Q: The target is a DUF4476 domain-containing protein from Flavobacteriaceae.

Target sequence: MKILLFLFISVFSFKTSPVVEEVRNQFPEISSEEQADNFIEQLTKDASAEAKSYIAAMNFMKSRFVKNPFTKLKYFKIGKKELDAVILNNPKNIEMRYIRYLMQKQIPGFLNYSDNIEEDFKLLSTQLVESNYNNTFKLKIINNMLLVSNLTDNEKEILTKLETNI

Starting minibinder: MSRDDASLDELEELLDRADDPADREELAAVLTALLFGPPELDEEEQRRIFRRLRRRIRGEDDDDD

Predicted complex (target, then binder):
């Protein structure tokens, strides 16, 4: 029973795969459909829930780079379906809620893809600071949320206060 | 549940109904603005544009009074 101690130390050193770390650092700054597809190909080899959430994000982001409206909507619906599924299985995951917040904030409310904005913002604003993520990533999350074009004055005030507490 | 609101499935239906290339192009421009586009229009103006386009494609009035 106690023989496995040395293996646990080794495993704890590699919680986040290199591909998840790379896409985490790039998101939401994706510049082409090809870049998104390259990340999806690499992420598909990773079984983690984080990898699945970024596959969803890449499919969302691909919609920006296509002119065909059927393909644009198809990519968006694939991303939504994939993100909803991974959040259903990991409902308290802060990173996945951050991804959904960014995606839903881009969509006007009358398109009925805004139901989770308030709950995701509340979870982020109450739990991000004390979470297990490193401070560089916490700051990246806050800064990406601050770049949202339709940010309310209240949301902006809360996010700037959070930034001071990192 | 809301007659003024739309779903992503309705957007797909509108694309299927829009046989006129001009309507498809206008719907594509609306989708670009609505899905990850630059924020050049406020949501109320986006909603008004979308409702007008929806009525034209379906042949319906915006107001069924």
């Amino acid at each position: 029973m106690k023989i496995l101690l040395f293996l646990f130390i080794s495993v704890f050193s590699f919680k986040t795969s290199p591909v998840v770390e790379e896409v985490r650092n790039q998101f939401p700054e994706i510049s082409s459909e090809e870049q998104a597809d390259n990340f999806i190909e690499q992420l598909t080899k990773d079984a983690s829930a984080e990898a699945k959430s970024y596959i969803a994000a890449m499919n969302f982001m691909k919609s920006r780079f296509v002119k065909n409206p059927f393909t644009k909507l198809k990519y968006f619906k694939i991303g939504k379906k994939e993100l909803d599924a991974v959040i259903l299985n990991n409902p308290k995951n802060i990173e996945m809620r951050y991804i959904r917040y960014l995606m839903q904030k881009q969509i006007p409310g009358f398109l009925n893809y805004s139901d989770n904005i308030e709950e995701d913002f509340k979870l982020l604003s109450t739990q991000l600071v004390e979470s297990n993520y490193n401070n560089t990533f916490k700051l990246k999350i806050i800064n990406n949320m601050l770049l949202v074009s339709n940010l309310t004055d209240n949301e902006k005030e809360i996010l700037t206060k959070l930034e001071t507490n990192i | 549940m809301s007659r003024d609101d739309a779903s992503l499935d309705e957007l797909e239906e509108l694309l299927d109904r829009a046989d006129d290339p001009a309507d498809r192009e206008e719907l594509a421009a609306v989708l670009t603005a609505l899905l990850f586009g630059p924020p050049e229009l406020d949501e109320e103006e986006q909603r008004r544009i979308f409702r007008r386009l929806r009525r034209r494609i379906r042949g319906e009035d915006d107001d069924d009074d």

A: All structures and binding effects here are predictions, not measurements, and may be mistaken.

Q: What does L8->V do in the binder's first helix?

A: The design ranks worse than the start, so L8 stays. That leucine lies against the target's F76 and K77, whereas the valine design cannot be placed reliably on the target. The shorter, beta-branched side chain may lack the reach, and it generally suits helices less well.

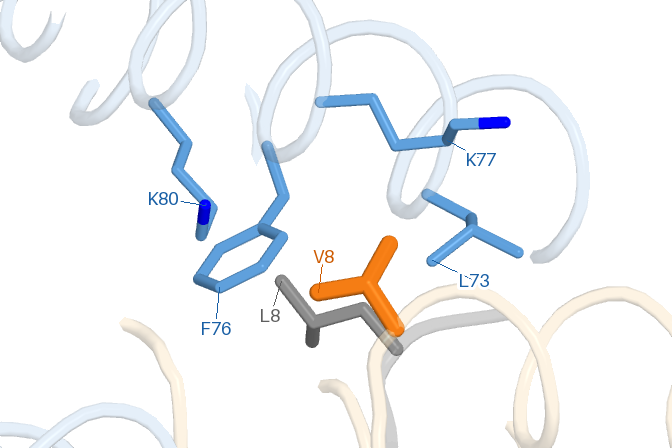
L8->V near target L73, F76, K77 and K80, with the old side chain gray, the new one orange and target residues blue. Each close-up shows one of several predicted models, with close polar atoms joined by dashes; only those that persist from model to model count as bonds in the text.

Q: What about F50->M in the third helix?

A: It is predicted to bind worse, and the start remains the running best. The binder's F50 rests against the target's F110; with methionine, no dependable binding arrangement emerges. A flexible side chain may support that ring less well.

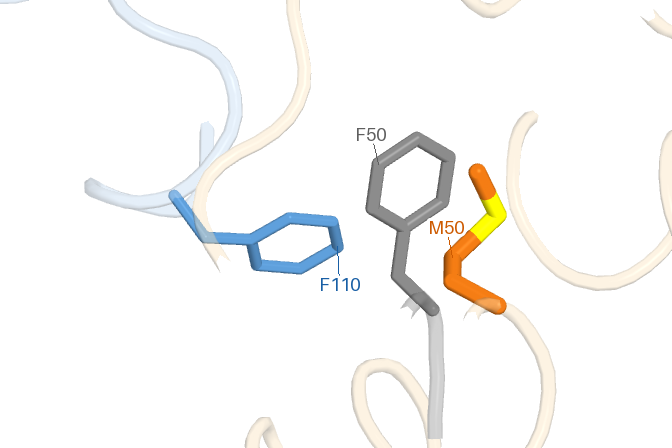
F50->M beside target F110.

Q: And L8->E, back in the first helix?

A: This is a poorer predicted binder and is dropped. Its position on the target is uncertain. Glutamate could in principle pair with target K77, but both substitutions here suggest that leucine's nonpolar bulk beside target F76 matters more.

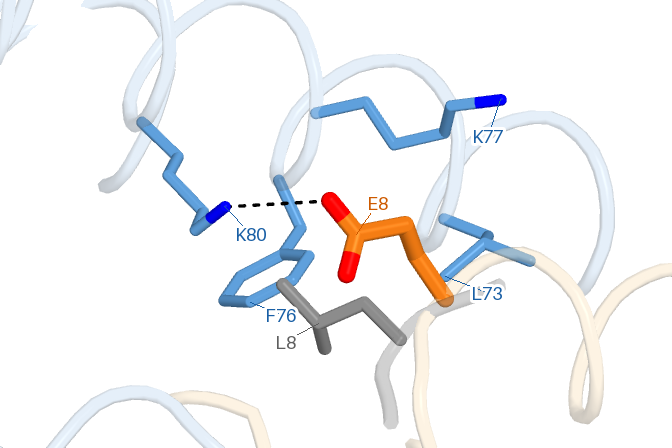
L8->E near target L73, F76, K77 and K80.

Q: How does E40->P, in a binder loop, fare?

A: It ranks about the same and is not kept. Neither residue holds a lasting contact with the target. Binder E43 loses its hydrogen bond to the backbone of target F110, and binder Q46 stops touching that residue, with no evident net cost.

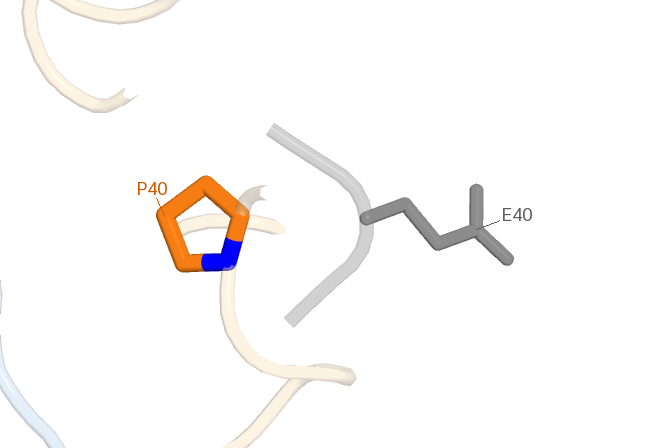
E40->P, with no target residue near enough to show.

Q: What happens with V30->L in the second helix?

A: The design is predicted to bind better and becomes the running best. The contacts do not explain why: neither side chain steadily engages the target, and binder L15 loses touch with target L73. Leucine's greater preference for helices might contribute.

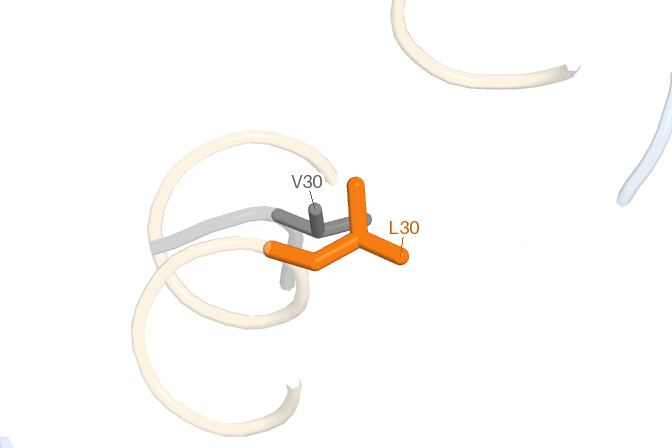
V30->L, with no target residue within drawing range.

Q: Building on that, what does A28->S do?

A: The ranking is essentially unchanged, so alanine stays. Both residues sit against the target's P69 from the second helix, and the added hydroxyl appears to offer nothing extra.

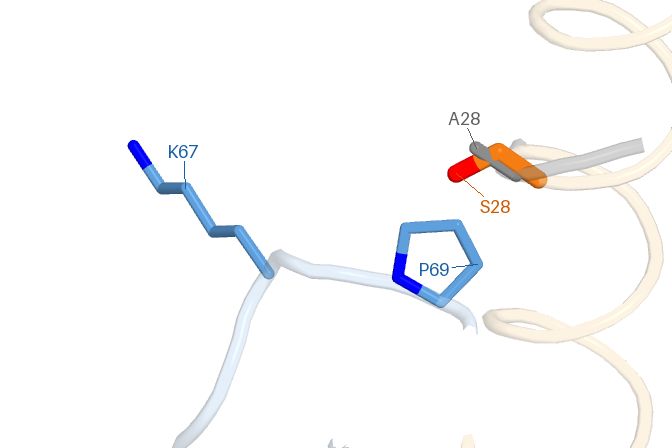
A28->S near target K67 and P69.

Q: How about D16->R in the first helix?

A: It ranks better and is carried forward. Aspartate only grazes the target's F70, while arginine settles against it. The longer side chain probably helps, since both its carbon stem and its flat, charged tip can suit an aromatic ring.

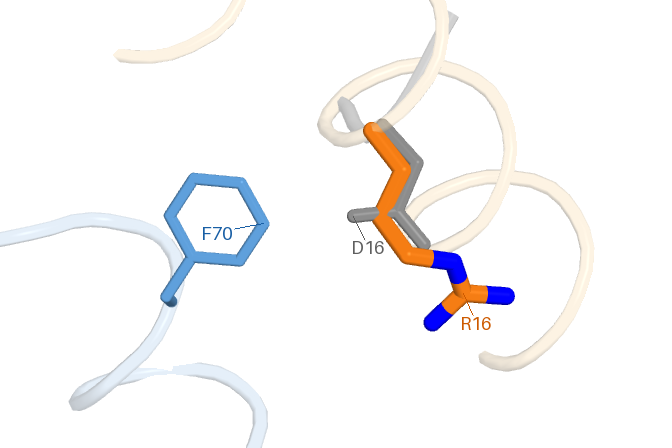
D16->R beside target F70.

Q: What comes of L35->F, in the loop after the second helix?

A: Predicted binding is worse, so leucine is retained. Leucine meets target K72 and F76, while phenylalanine meets F76 and I107. Elsewhere, binder D4 gains a salt bridge to target K80, binder S7 a hydrogen bond to target N112, and binder L34 trades target F110 for I107. Binder F36, however, loses target F60 and F76, suggesting that the larger ring disturbs its neighbor's fit.

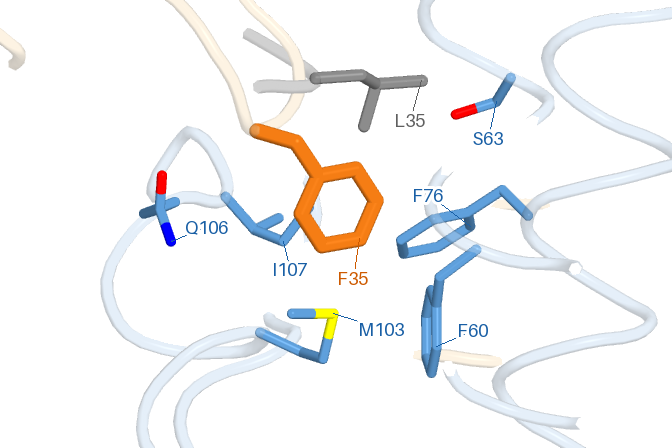
L35->F near target F60, F76 and I107, with the old binder overlaid on the new pose.

Q: And D4->G/D9->L, in the opening loop and first helix?

A: The pair ranks worse and is set aside. D4 only brushes target F110, whereas glycine forms a backbone hydrogen bond with target N112, which also bonds to binder S7. Leucine gives up D9's salt bridge to target K77 without finding a steady partner, and binder F36 loses target F76. The lost charge pair is a plausible cause, but neither substitution is tested alone.

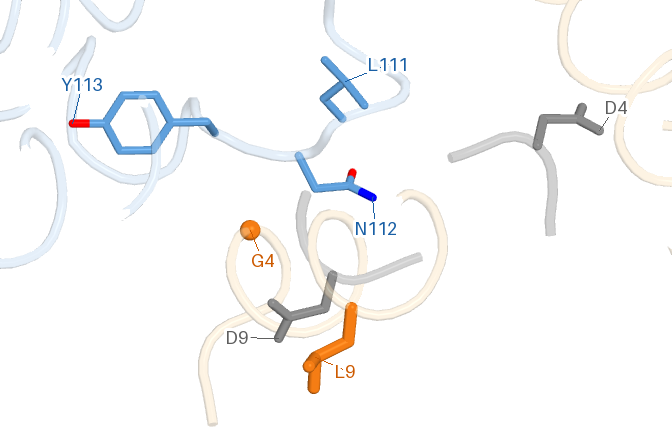
D4->G/D9->L with target L111, N112 and Y113, the old binder overlaid on the new pose.

Q: What does R24->F do in the second helix?

A: It gives a better predicted binder, the new running best. Arginine has no persistent target contact at this stage, but phenylalanine lies against the target's P69 and F70. An aromatic ring is a natural partner for both, so covering this nonpolar patch probably explains the gain.

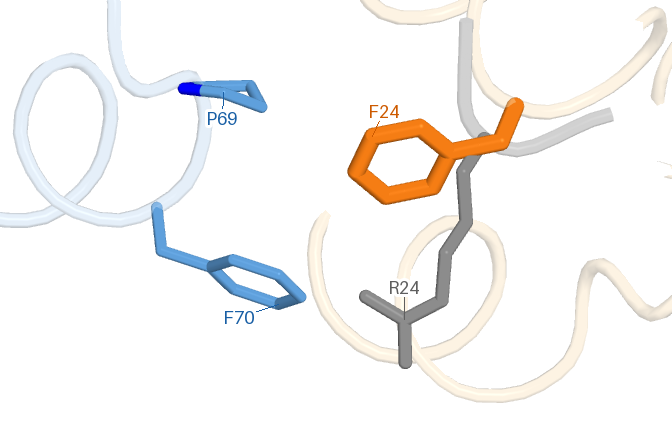
R24->F beside target P69 and F70.

Q: How does A6->V/L34->A/Q46->M turn out?

A: It is predicted to bind better, and all three are kept. In the opening loop, valine preserves the backbone hydrogen bond to target F110 and adds packing against F110 and L111. In the second helix, alanine retains target P108 but gives up F110 and L111. In the third, methionine reaches target P108 as well as F110. Binder M1 also meets target N112, while binder E43 stops packing against target F110. Nonpolar coverage of this target loop may improve overall, though no single substitution can take the credit.

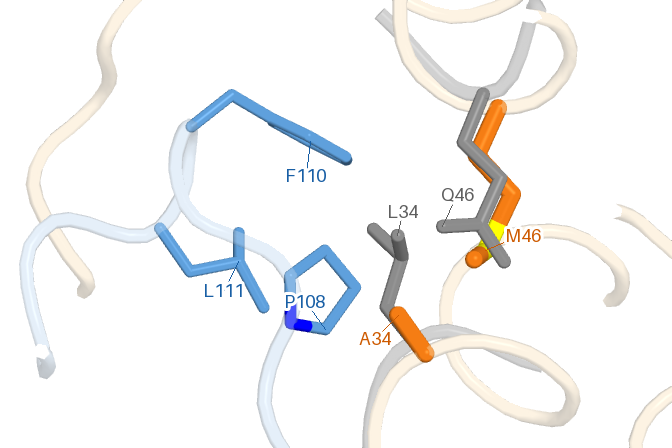
L34->A/Q46->M near target P108, F110 and L111.

Q: What about E12->K/A34->V, in the first and second helices?

A: This design ranks worse, leaving the running best unchanged. Lysine still touches target F70 but loses E12's salt bridge to target K77. Valine adds target L111 alongside P108, and binder E43 regains its packing with target F110. The charge reversal may outweigh those additions, although the two effects cannot be separated.

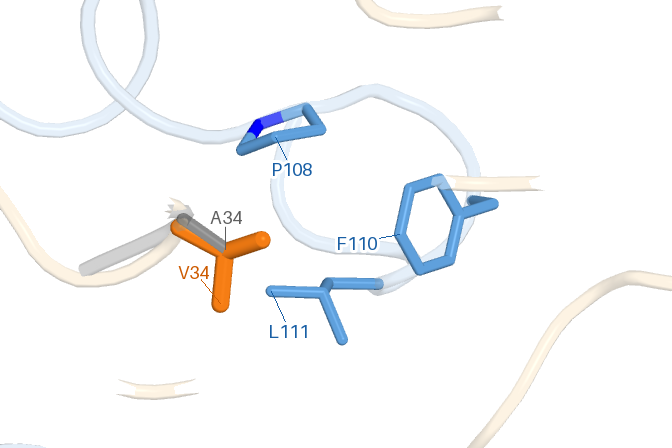
A34->V near target P108, F110 and L111.

Q: And D5->T in the opening loop?

A: Predicted binding is about the same, and D5 stays. Either residue rests against the target's F110 and N112, so the negative charge seems dispensable. Binder M1 loses its contact with target N112.

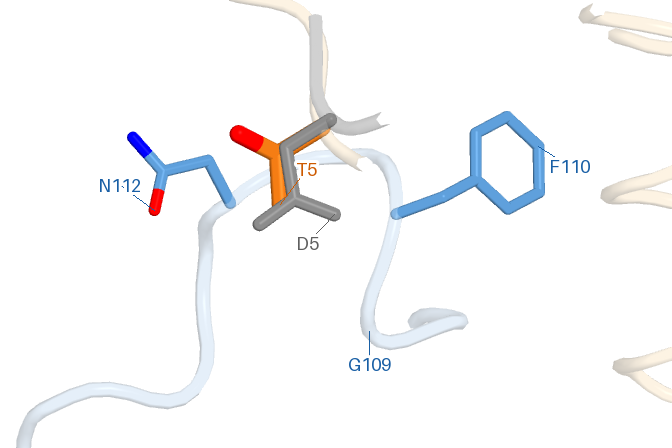
D5->T near target G109, F110 and N112.

Q: What follows from F24->L/L30->I/M46->G?

A: The result is a poorer predicted binder, and none is kept. Leucine loses F24's hold on target P69 and F70. Glycine only skims target F110, where methionine covers both P108 and F110, and position 30 makes glancing contact either way. Binder E12 and R16 also leave target F70, with E12 moving to target L73 and binder L31 shifting from there to target P69. Thinner packing on both patches, or glycine loosening the third helix, could be responsible.

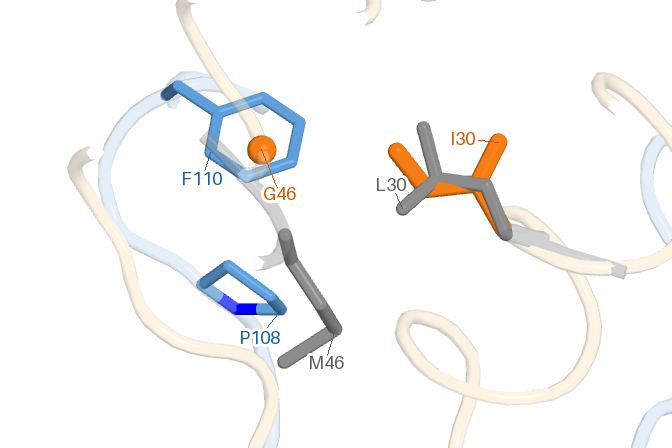
L30->I/M46->G near target P108 and F110.

Q: How does L31->T/F50->L compare?

A: It ranks better and becomes the running best. In the second helix, threonine keeps target L73 and adds P69; in the third, leucine maintains the contact with target F110. Binder E12, L30 and T32 gain contacts with target L73, F110 and K72, respectively. The helices may sit more snugly, though either substitution could drive that. Position 50 apparently need not be aromatic in this setting, despite the earlier methionine result.

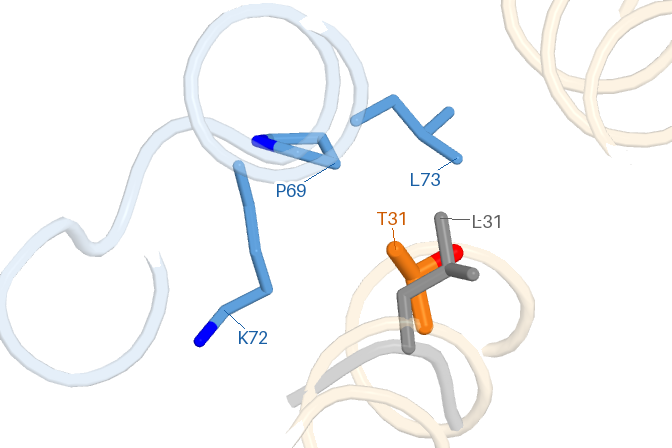
L31->T near target P69, K72 and L73.

Q: What does the neighboring T32->L do?

A: It is an equally good predicted binder, more or less, so threonine remains. Leucine keeps the contact with target K72 and also reaches K67. Extra packing against a flexible lysine may be worth little.

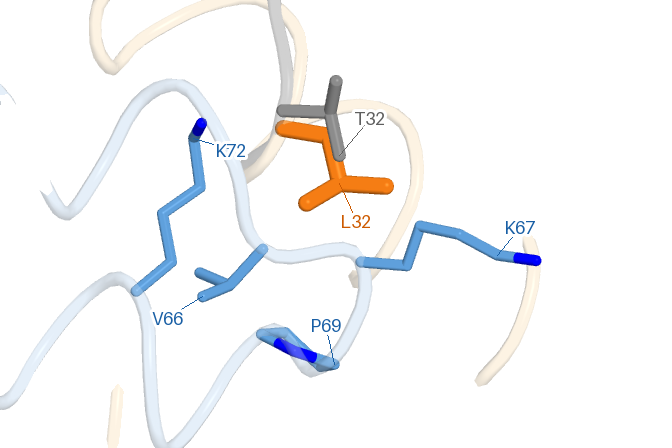
T32->L near target V66, K67, P69 and K72.

Q: And F36->L, in the loop beyond that helix?

A: It ranks about level and is not adopted. Leucine retains target F60, R64, F76, Q106 and I107 but misses M103. Hydrogen bonds from binder L35 to target K72 and from binder E43 to target F110 also disappear. The pocket seems to accept either hydrophobic side chain.

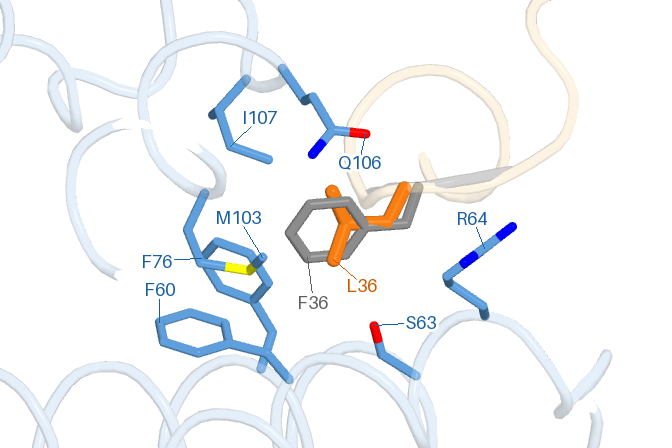
F36->L among target F60, R64, F76, M103, Q106 and I107.

Q: Which design is best overall?

A: The one carrying A6->V/D16->R/R24->F/V30->L/L31->T/L34->A/Q46->M/F50->L. It is predicted to bind far better than the start, and its interface is modelled with confidence.

Final sequence: MSRDDVSLDELEELLRRADDPADFEELAALTTAALFGPPELDEEEMRRILRRLRRRIRGEDDDDD

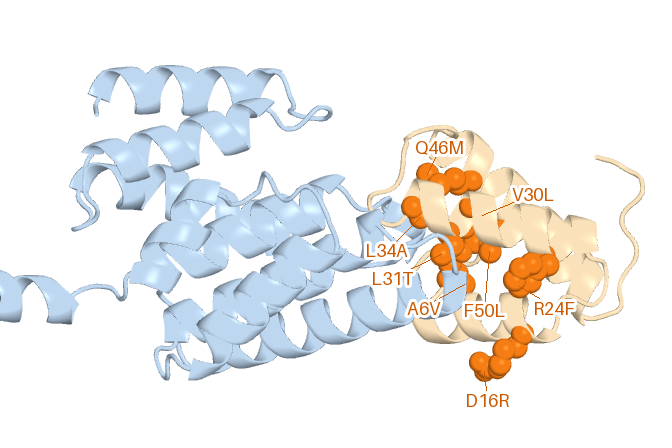
The final complex, with the target pale blue, the binder pale orange and side chains that differ from the start as orange spheres.

Q: What does this target want from a binder?

A: The predictions favor broad, largely nonpolar coverage. Around target P69 and F70, they prefer phenylalanine at binder position 24 and a long arginine at 16, each supported by a single substitution. Along target L73, F76 and K77, they favor leucine at binder positions 8 and 35, probably helped by acidic residues at 9 and 12 pairing with the lysine. The pocket around target F60 takes phenylalanine or leucine at binder position 36.

Target F110 is surrounded by binder V6, L30, M46, R47 and L50, with V6 and E43 hydrogen bonding to its backbone. Binder L30 improves the prediction alone, whereas V6, T31, A34, M46 and L50 are supported only in combinations.

The predictions argue against valine or glutamate at binder position 8, phenylalanine at 35 and methionine at 50. Less directly, they discourage breaking the salt bridges to target K77 or shrinking the binder's side chains at 24 and 46.